User: How can a binder cover a site that combines an exposed strand edge, greasy side chains and scattered charges? The target is the universal stress protein in the QAH/OAS sulfhydrylase 3' region of Thermus aquaticus.

Target sequence: MFKTILLAYDGSDHAKRAAAVAKAEAQAHGARLLVVHAYEPVPDYLGEPFFEEALKRRLERAEKVRAEAMALTGVPREDALLLQGRPAEAILQAAIGEKADLIVMGTRGLGAVGSLFLGSQSQKVVAEAPCPVLLVR

Starting 81-residue minibinder: MEELIREAREVLASPRGDDPEALKEVFAKLGIYVGVLKPGDRLVSPPPSFNAILVVRMDGLEEAKRVLSRLVERAAEEAAQ

This is the structural model for those sequences.
């Protein structure tokens, strides 16, 4: 019986379908559903004032993505984590720290090139995850 | 569909469910790709025909079977509607 299901969400179409699956699995098992959205840090070589403005925009987009995930899944804000970092690393760190029993994510994210391959972040999560990974198309 | 669901339930309930290749063959018919990674393996991208991909390490096969069991029952519920 799963106790904690972690949904990795980036706002892509695959992530939206993954959110529906994760919600259904959490309800069926009576599991806690955690949502993680990771946003990448702004490169520090940009210099001021461009660094501050880029960070502000990135946070605004990240907050919109989190809000969308909350609407789709019904999780409260405290269960929708917004993490700065490379997506796969943030997802794996959260899965370990929250003792996730299942990771649910899309096969591809927003940054995927138009091939049918698994995204690079999905591949890294799969390779290193401490629990099963369910990828949704 | 009912035949595929029955076969999936049977494989999960039998010793065949401990064979990753048997799981892969049976669940492919339901559009579910089962990838079981041995130490050192890298995931090969599954064909685009699969709707869902479940990846697990060899030592997590029992957890994978729990996920697969739930997916089968969800498919059965939808087929009954």
């Amino acid at each position: 019986m799963f106790k904690t299901i972690l949904l990795a969400y980036d706002g892509s179409d695959h992530a939206k379908r993954a959110a529906a699956v994760a919600k259904a699995e959490a309800q069926a098992h009576g599991a806690r559903l955690l949502v993680v959205h990771a946003y990448e840090p702004v490169p520090d070589y940009l210099g001021e004032p461009f660094f501050e403005e880029a960070l502000k925009r990135r946070l605004e987009r990240a907050e919109k993505v989190r809000a969308e995930a909350m609407a789709l899944t019904g999780v409260p804000r405290e269960d929708a984590l917004l993490l700065q970092g490379r997506p796969a690393e943030a997802i794996l760190q959260a899965a370990i720290g929250e003792k996730a029993d299942l990771i649910v994510m899309g096969t591809r994210g927003l940054g995927a090139v138009g091939s049918l391959f698994l995204g690079s972040q999905s591949q890294k999560v799969v390779a290193e995850a401490p629990c099963p990974v369910l990828l949704v198309r | 569909m009912e035949e595929l669901i029955r076969e999936a339930r049977e494989v999960l309930a039998s010793p065949r469910g401990d064979d990753p290749e048997a799981l892969k063959e049976v669940f492919a018919k339901l559009g579910i790709y089962v990838g079981v990674l041995k130490p050192g393996d890298r995931l090969v991208s599954p064909p685009p025909s699969f709707n869902a991909i479940l990846v697990v390490r060899m030592d997590g096969l029992e957890e994978a079977k729990r996920v697969l069991s739930r997916l089968v029952e969800r498919a059965a519920e939808e087929a009954a509607q």

Model: It has to satisfy backbone hydrogen bonds and bury nonpolar surface without stranding charges. Initially, binder Ile53 and Val55, in the second strand, pair with target Leu135 and Val133, while binder loops and the third helix contact the surroundings. Every structure and binding verdict here comes from computation, not from experiment.

User: What does Ala64Ile do?

Model: It is predicted to be neutral, so the starting sequence remains the working design. Binder Ala64, in the third helix, makes no consistent target contact. The mutant cannot be placed reliably, so its structure offers no explanation.

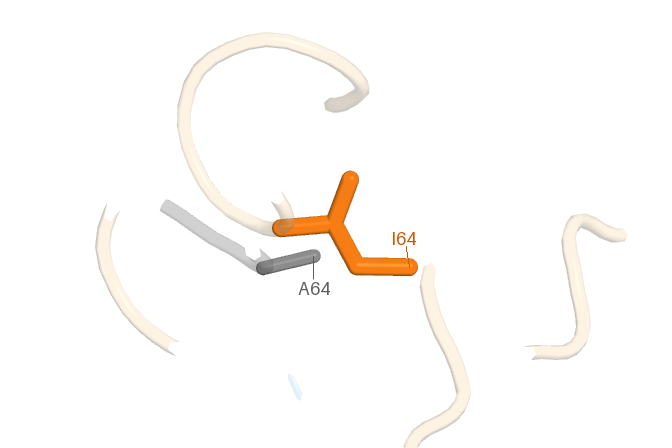
Ala64Ile, with the old side chain gray and the new one orange; target residues, blue in close-ups, are too distant to appear. In every panel, a dashed line is a polar contact in that particular model; the discussion ignores those that don't recur across predictions.

User: And Pro48Asp?

Model: Predicted binding is much stronger, and the mutation is kept. The binder's loop proline makes a backbone hydrogen bond to target Arg137, whereas aspartate forms a salt bridge with it. Charge pairing plausibly helps, though removing proline may also let the loop settle differently: binder Pro46 and Leu43 gain backbone hydrogen bonds to target Arg137 and Gln123, respectively.

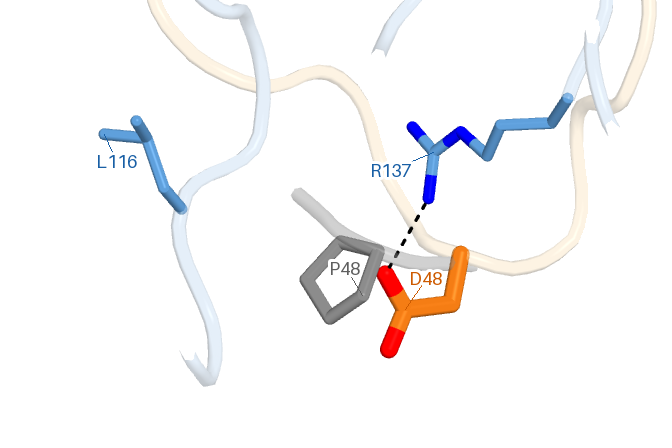
Pro48Asp beside target Leu116 and Arg137.

User: What about Leu43Lys?

Model: It is expected to help and joins the working design. Leucine in this binder loop rests against target Phe117 and Leu118, while lysine only grazes Gln123 and Val126. The benefit may be indirect, since binder Arg42 gains a salt bridge to target Glu128 and binder Val44 a backbone hydrogen bond to target Gln123. Binder Asp48 loses its salt bridge, so that pairing appears dispensable.

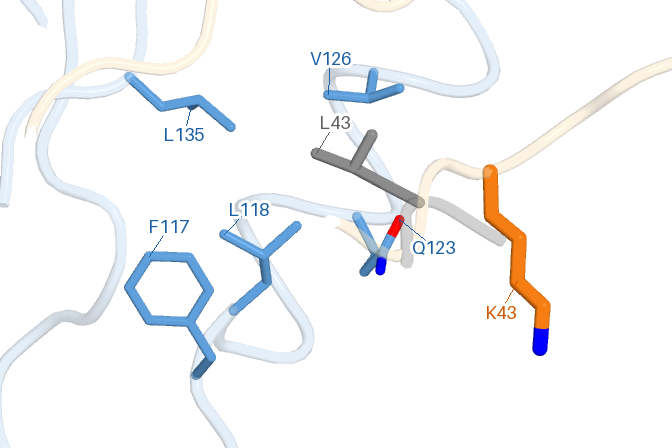
Leu43Lys with target Phe117, Leu118, Gln123 and Val126.

User: How does Ile53Leu fare?

Model: It is predicted to be deleterious, so isoleucine stays. Both residues pair with the backbone of target Leu135 and touch Phe117, and leucine also reaches Leu118. Beta-branched isoleucine may support the binder strand better, which would outweigh the added contact.

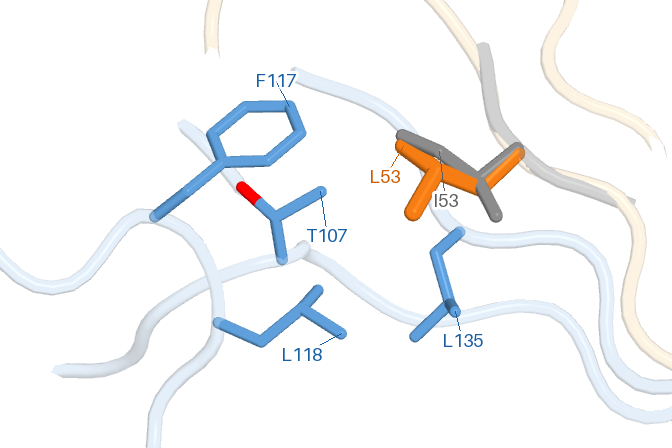
Ile53Leu among target Thr107, Phe117, Leu118 and Leu135.

User: What happens with Glu63Lys?

Model: Predicted binding is stronger, and lysine is carried forward. From the binder's third helix, glutamate lies against target Phe2 and Pro132. Lysine preserves those contacts and adds a salt bridge to target Asp101, suggesting that a positive charge suits this acidic neighbor.

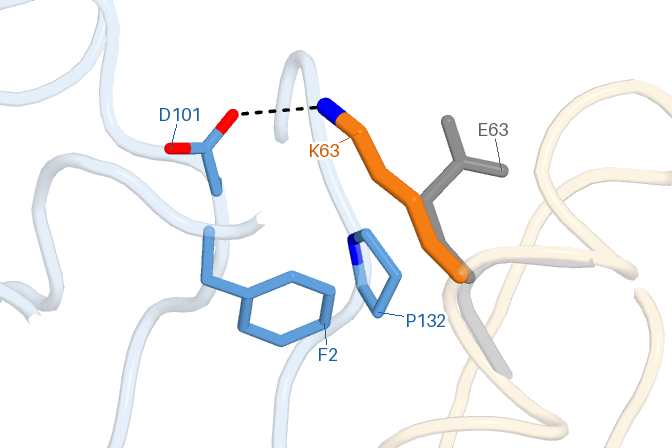
Glu63Lys near target Phe2, Asp101 and Pro132.

User: And Leu54Met, Arg57Leu and Arg66Leu together?

Model: This mutant is expected to hurt considerably and is dropped. Binder Met54 retains the strand's contact with target Leu134, and helix residue Leu66 touches target Met1 as well as Phe2. In the binder loop, Leu57 trades a hydrogen bond to the target's Ala127 backbone for contact with Pro130 and Cys131. Binder Arg42 and Val44 also lose contacts, but no single mutation can be blamed.

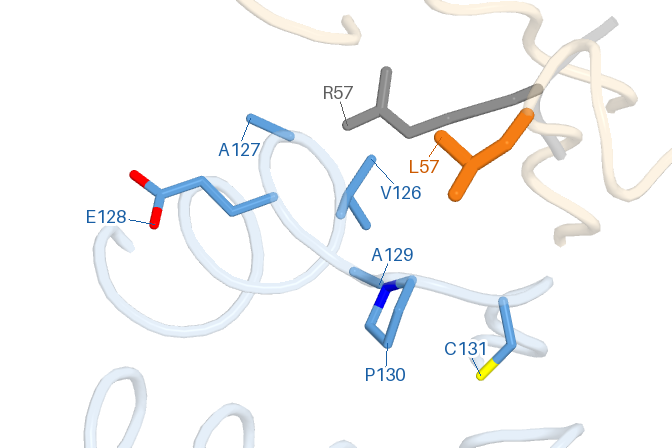
Arg57Leu with target Ala127, Pro130 and Cys131.

User: What about Ser49Leu, Asn51Asp and Val56Ala?

Model: Predicted binding is far weaker, leaving the working design unchanged. Beforehand, binder Ser49 skims target Arg137, binder Asn51 pairs with that arginine's backbone, and binder Val56 sits on target Pro132. The mutant has no trustworthy placement, so the cause is unresolved.

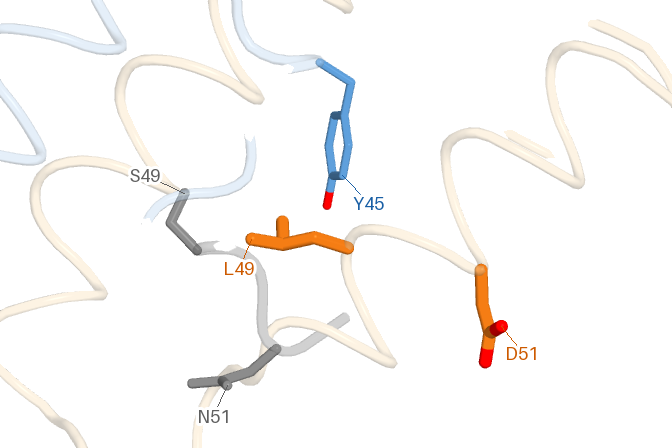
Asn51Asp and Ser49Leu, with the old binder overlaid on the new pose and target Tyr45 drawn.

User: How about Asp48Phe?

Model: It is expected to hurt, and aspartate remains. Phenylalanine keeps the loop's contacts with target Phe117 and Arg137 and spreads onto Ser115 and Leu116. However, binder Phe50 loses its backbone hydrogen bond to target Arg137. A small polar residue may fit this loop's shape better than a ring.

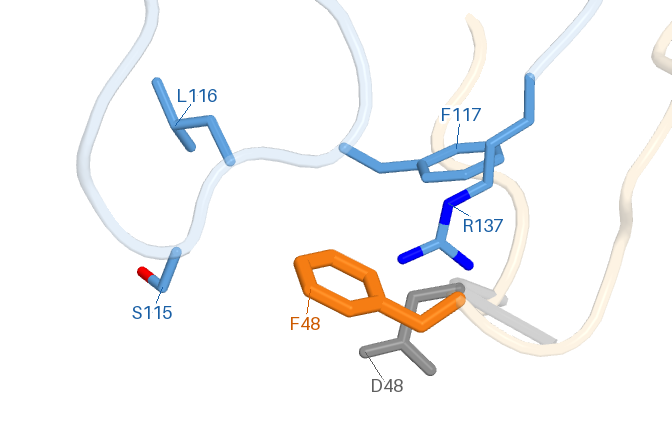
Asp48Phe alongside target Ser115, Leu116, Phe117 and Arg137.

User: What do Asn51Asp, Arg57His and Arg66Ala do?

Model: Together they are predicted to be deleterious and are not adopted. Binder Asp51 maintains backbone pairing with target Arg137, binder His57 hydrogen-bonds to target Val126 as well as Ala127, and binder Ala66 touches target Met1 besides Phe2. Meanwhile, binder Phe50, Ile53 and Lys63 lose contacts with target Arg137, Phe117 and Phe2, respectively. Those losses may matter, but this mutant does not separate their causes.

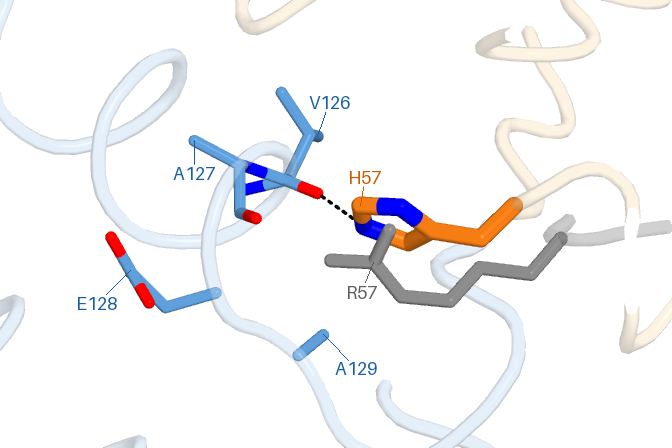
Arg57His beside target Val126, Ala127, Glu128 and Ala129.

User: And Pro46Leu?

Model: Predicted binding weakens sharply, so proline is retained. Proline lies against target Phe117 and Leu118, while leucine keeps only Leu118. Binder Arg42 and Val44 lose their contacts, although binder Lys43 and Asp48 find new ones. The rigid ring probably holds the loop in a useful shape over this hydrophobic patch.

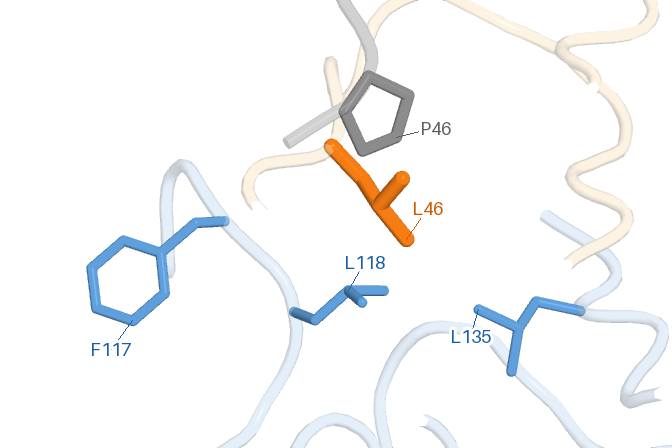
Pro46Leu with target Phe117, Leu118 and Leu135.

User: What is the effect of Arg57Ala?

Model: It is predicted to be strongly deleterious, and arginine stays. The hydrogen bond to the target's Ala127 backbone disappears, and alanine finds no lasting contact. Binder Arg42 and Phe50 lose contacts too. Alanine may simply be too short to reach from the loop to the target helix.

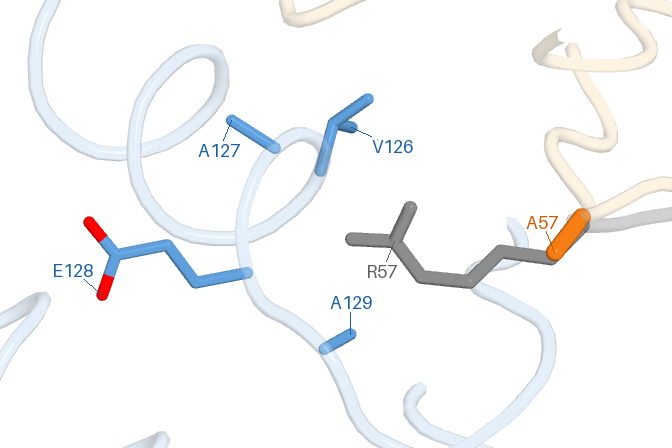
Arg57Ala near target Val126, Ala127, Glu128 and Ala129.

User: What about Arg42Phe, Asp48Val and Val56Ile?

Model: The combination is expected to hurt greatly and is set aside. It replaces binder side chains that pair with target Glu128, touch target Phe117 and cover target Pro132, respectively. The modelled arrangement is too uncertain to show which change matters.

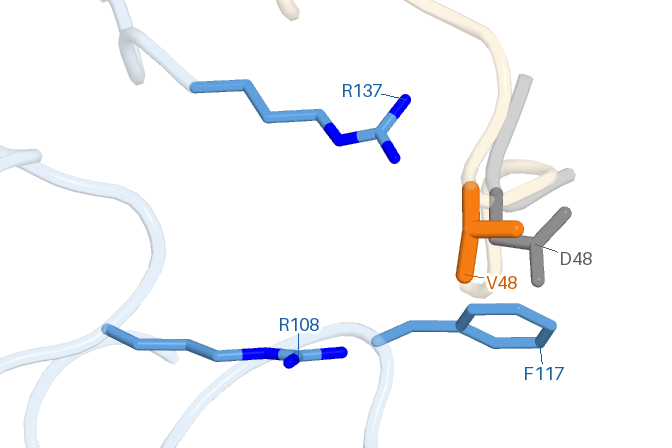
Asp48Val with target Arg108, Phe117 and Arg137.

User: And Pro47Met?

Model: Predicted binding is weaker, so the working design keeps proline. Either loop residue merely brushes target Phe117. The contacts do not explain the result, though lost loop stiffness is a possibility.

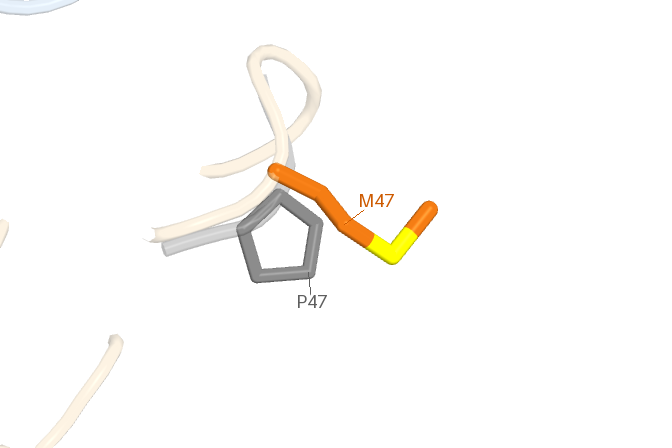
Pro47Met, with no target residue near enough to draw.

User: How does Val55Thr fare?

Model: It is predicted to be highly deleterious and is discarded. Threonine preserves the strand's backbone pairing with target Val133 and its contact with Val126, while binder Arg42 and Phe50 lose contacts. The two side chains have similar shapes, so the likely cost is placing a hydroxyl where a methyl meets nonpolar surface.

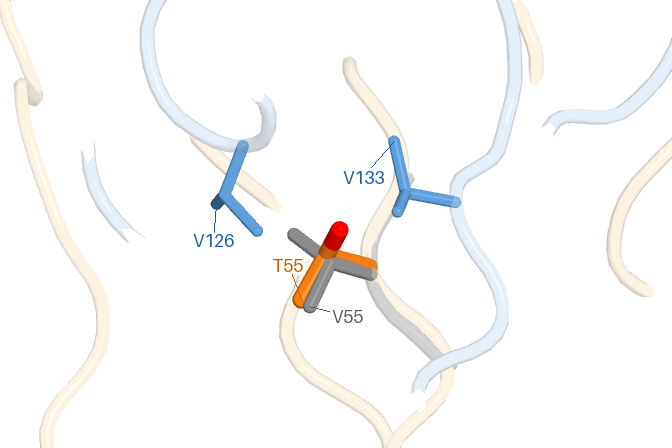
Val55Thr beside target Val126 and Val133.

User: What happens with Asn51Asp, Val56Thr and Arg66Ala?

Model: This mutant is predicted to be beneficial and becomes the working design. Binder Asp51 adds a salt bridge to its backbone pairing with target Arg137. Binder Thr56 and Ala66 maintain the contacts with target Pro132 and Phe2, respectively. The bridge is a plausible contributor, but no mutation is isolated, and Asn51Asp also appears in mutants with weaker predicted binding.

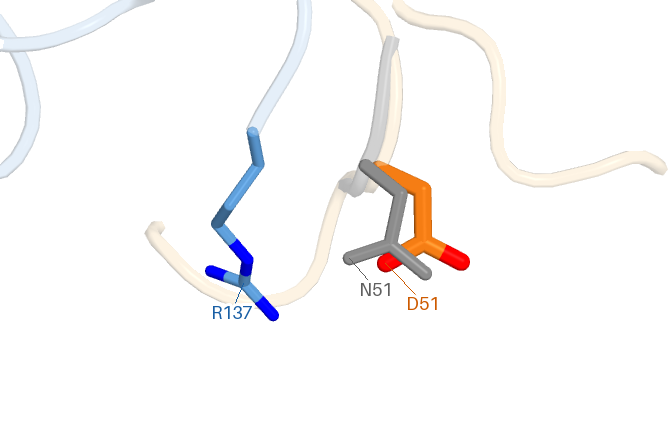
Asn51Asp next to target Arg137.

User: What about Ser49Asp?

Model: It is predicted to be neutral, and serine stays. Both residues make only glancing contact with target Arg137, so a negative charge at this loop position apparently adds little.

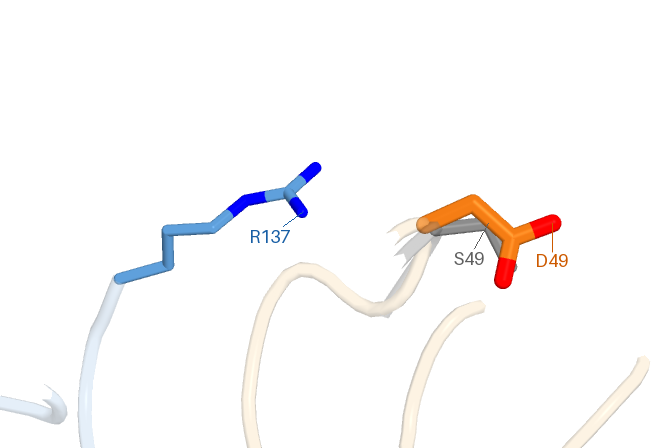
Ser49Asp next to target Arg137.

User: And Arg57Phe?

Model: Predicted binding is about the same, so arginine is retained. Phenylalanine lies against target Ala127 instead of hydrogen-bonding to its backbone, suggesting that a large ring can compensate where alanine cannot. Binder Arg42 loses its contacts here as well, which cautions against blaming other outcomes on that loss alone.

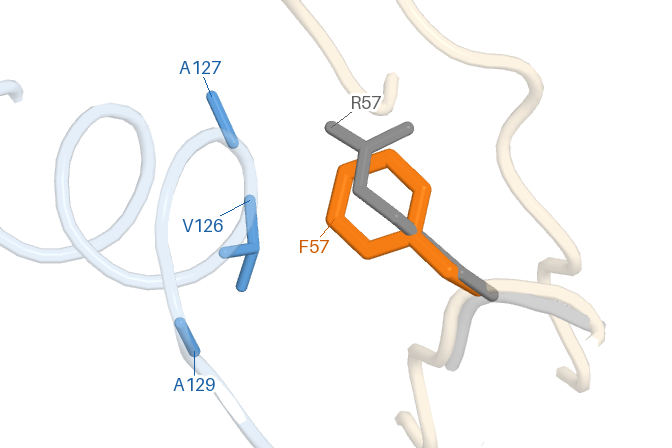
Arg57Phe with target Val126, Ala127 and Ala129.

User: What do Ser49Asp, Lys63Phe and Arg74Met do?

Model: They are expected to hurt and are not kept. Binder Asp49 still only skims target Arg137, while binder Met74, in the third helix, makes fuller contact with target Ala24. Binder Phe63 touches target Met1 and Phe2 but gives up Pro132 and the Asp101 salt bridge. That loss is a reasonable suspect, given the Glu63Lys result, though it is not isolated here.

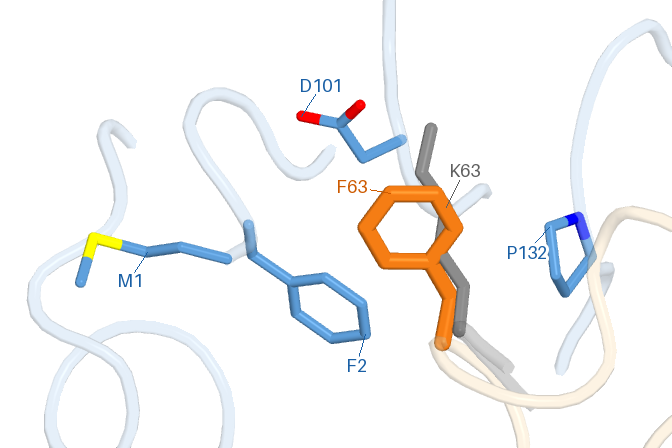
Lys63Phe among target Met1, Phe2, Asp101 and Pro132.

User: Which design is best overall?

Model: The one carrying Leu43Lys, Pro48Asp, Asn51Asp, Val56Thr, Glu63Lys and Arg66Ala, whose predicted binding is far stronger than the starting design's and whose interface is confidently modelled.

Its sequence: MEELIREAREVLASPRGDDPEALKEVFAKLGIYVGVLKPGDRKVSPPDSFDAILVTRMDGLEKAKAVLSRLVERAAEEAAQ

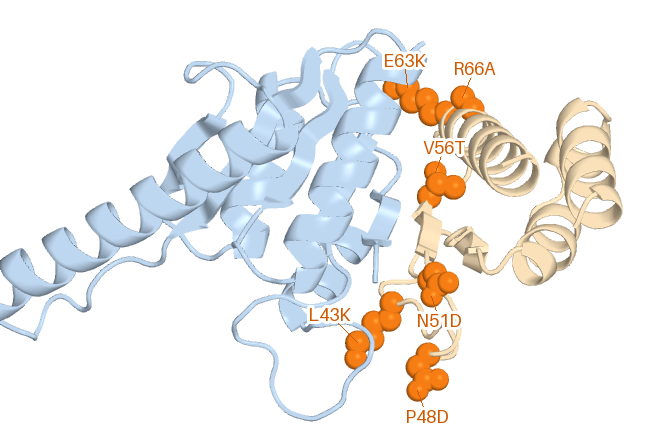
The whole final complex, with the target pale blue, the binder pale orange and side chains that differ from the start as orange spheres.

User: So what does this target want from a binder?

Model: The predictions favor a strand paired with target Val133 and Leu135, with nonpolar, beta-branched side chains at binder positions 53 and 55 and binder Leu54 against target Leu134. In the preceding binder loop, they favor prolines at 46 and 47 near the target's Phe117 and Leu118 patch, lysine over leucine at 43, and aspartate at 48.

Around that core, they favor complementary charge, most clearly binder Lys63 opposite target Asp101 and more tentatively binder Asp51 opposite target Arg137. Binder position 57 suits arginine or phenylalanine reaching target Ala127, while binder Val67 covers target Phe2 and Leu102.

In the binder, the predictions disfavor a hydroxyl at 55, leucine at 53, alanine at 57, proline or phenylalanine at 48, and flexible replacements for the prolines at 46 and 47. Extra hydrophobic contact alone does not reliably strengthen predicted binding.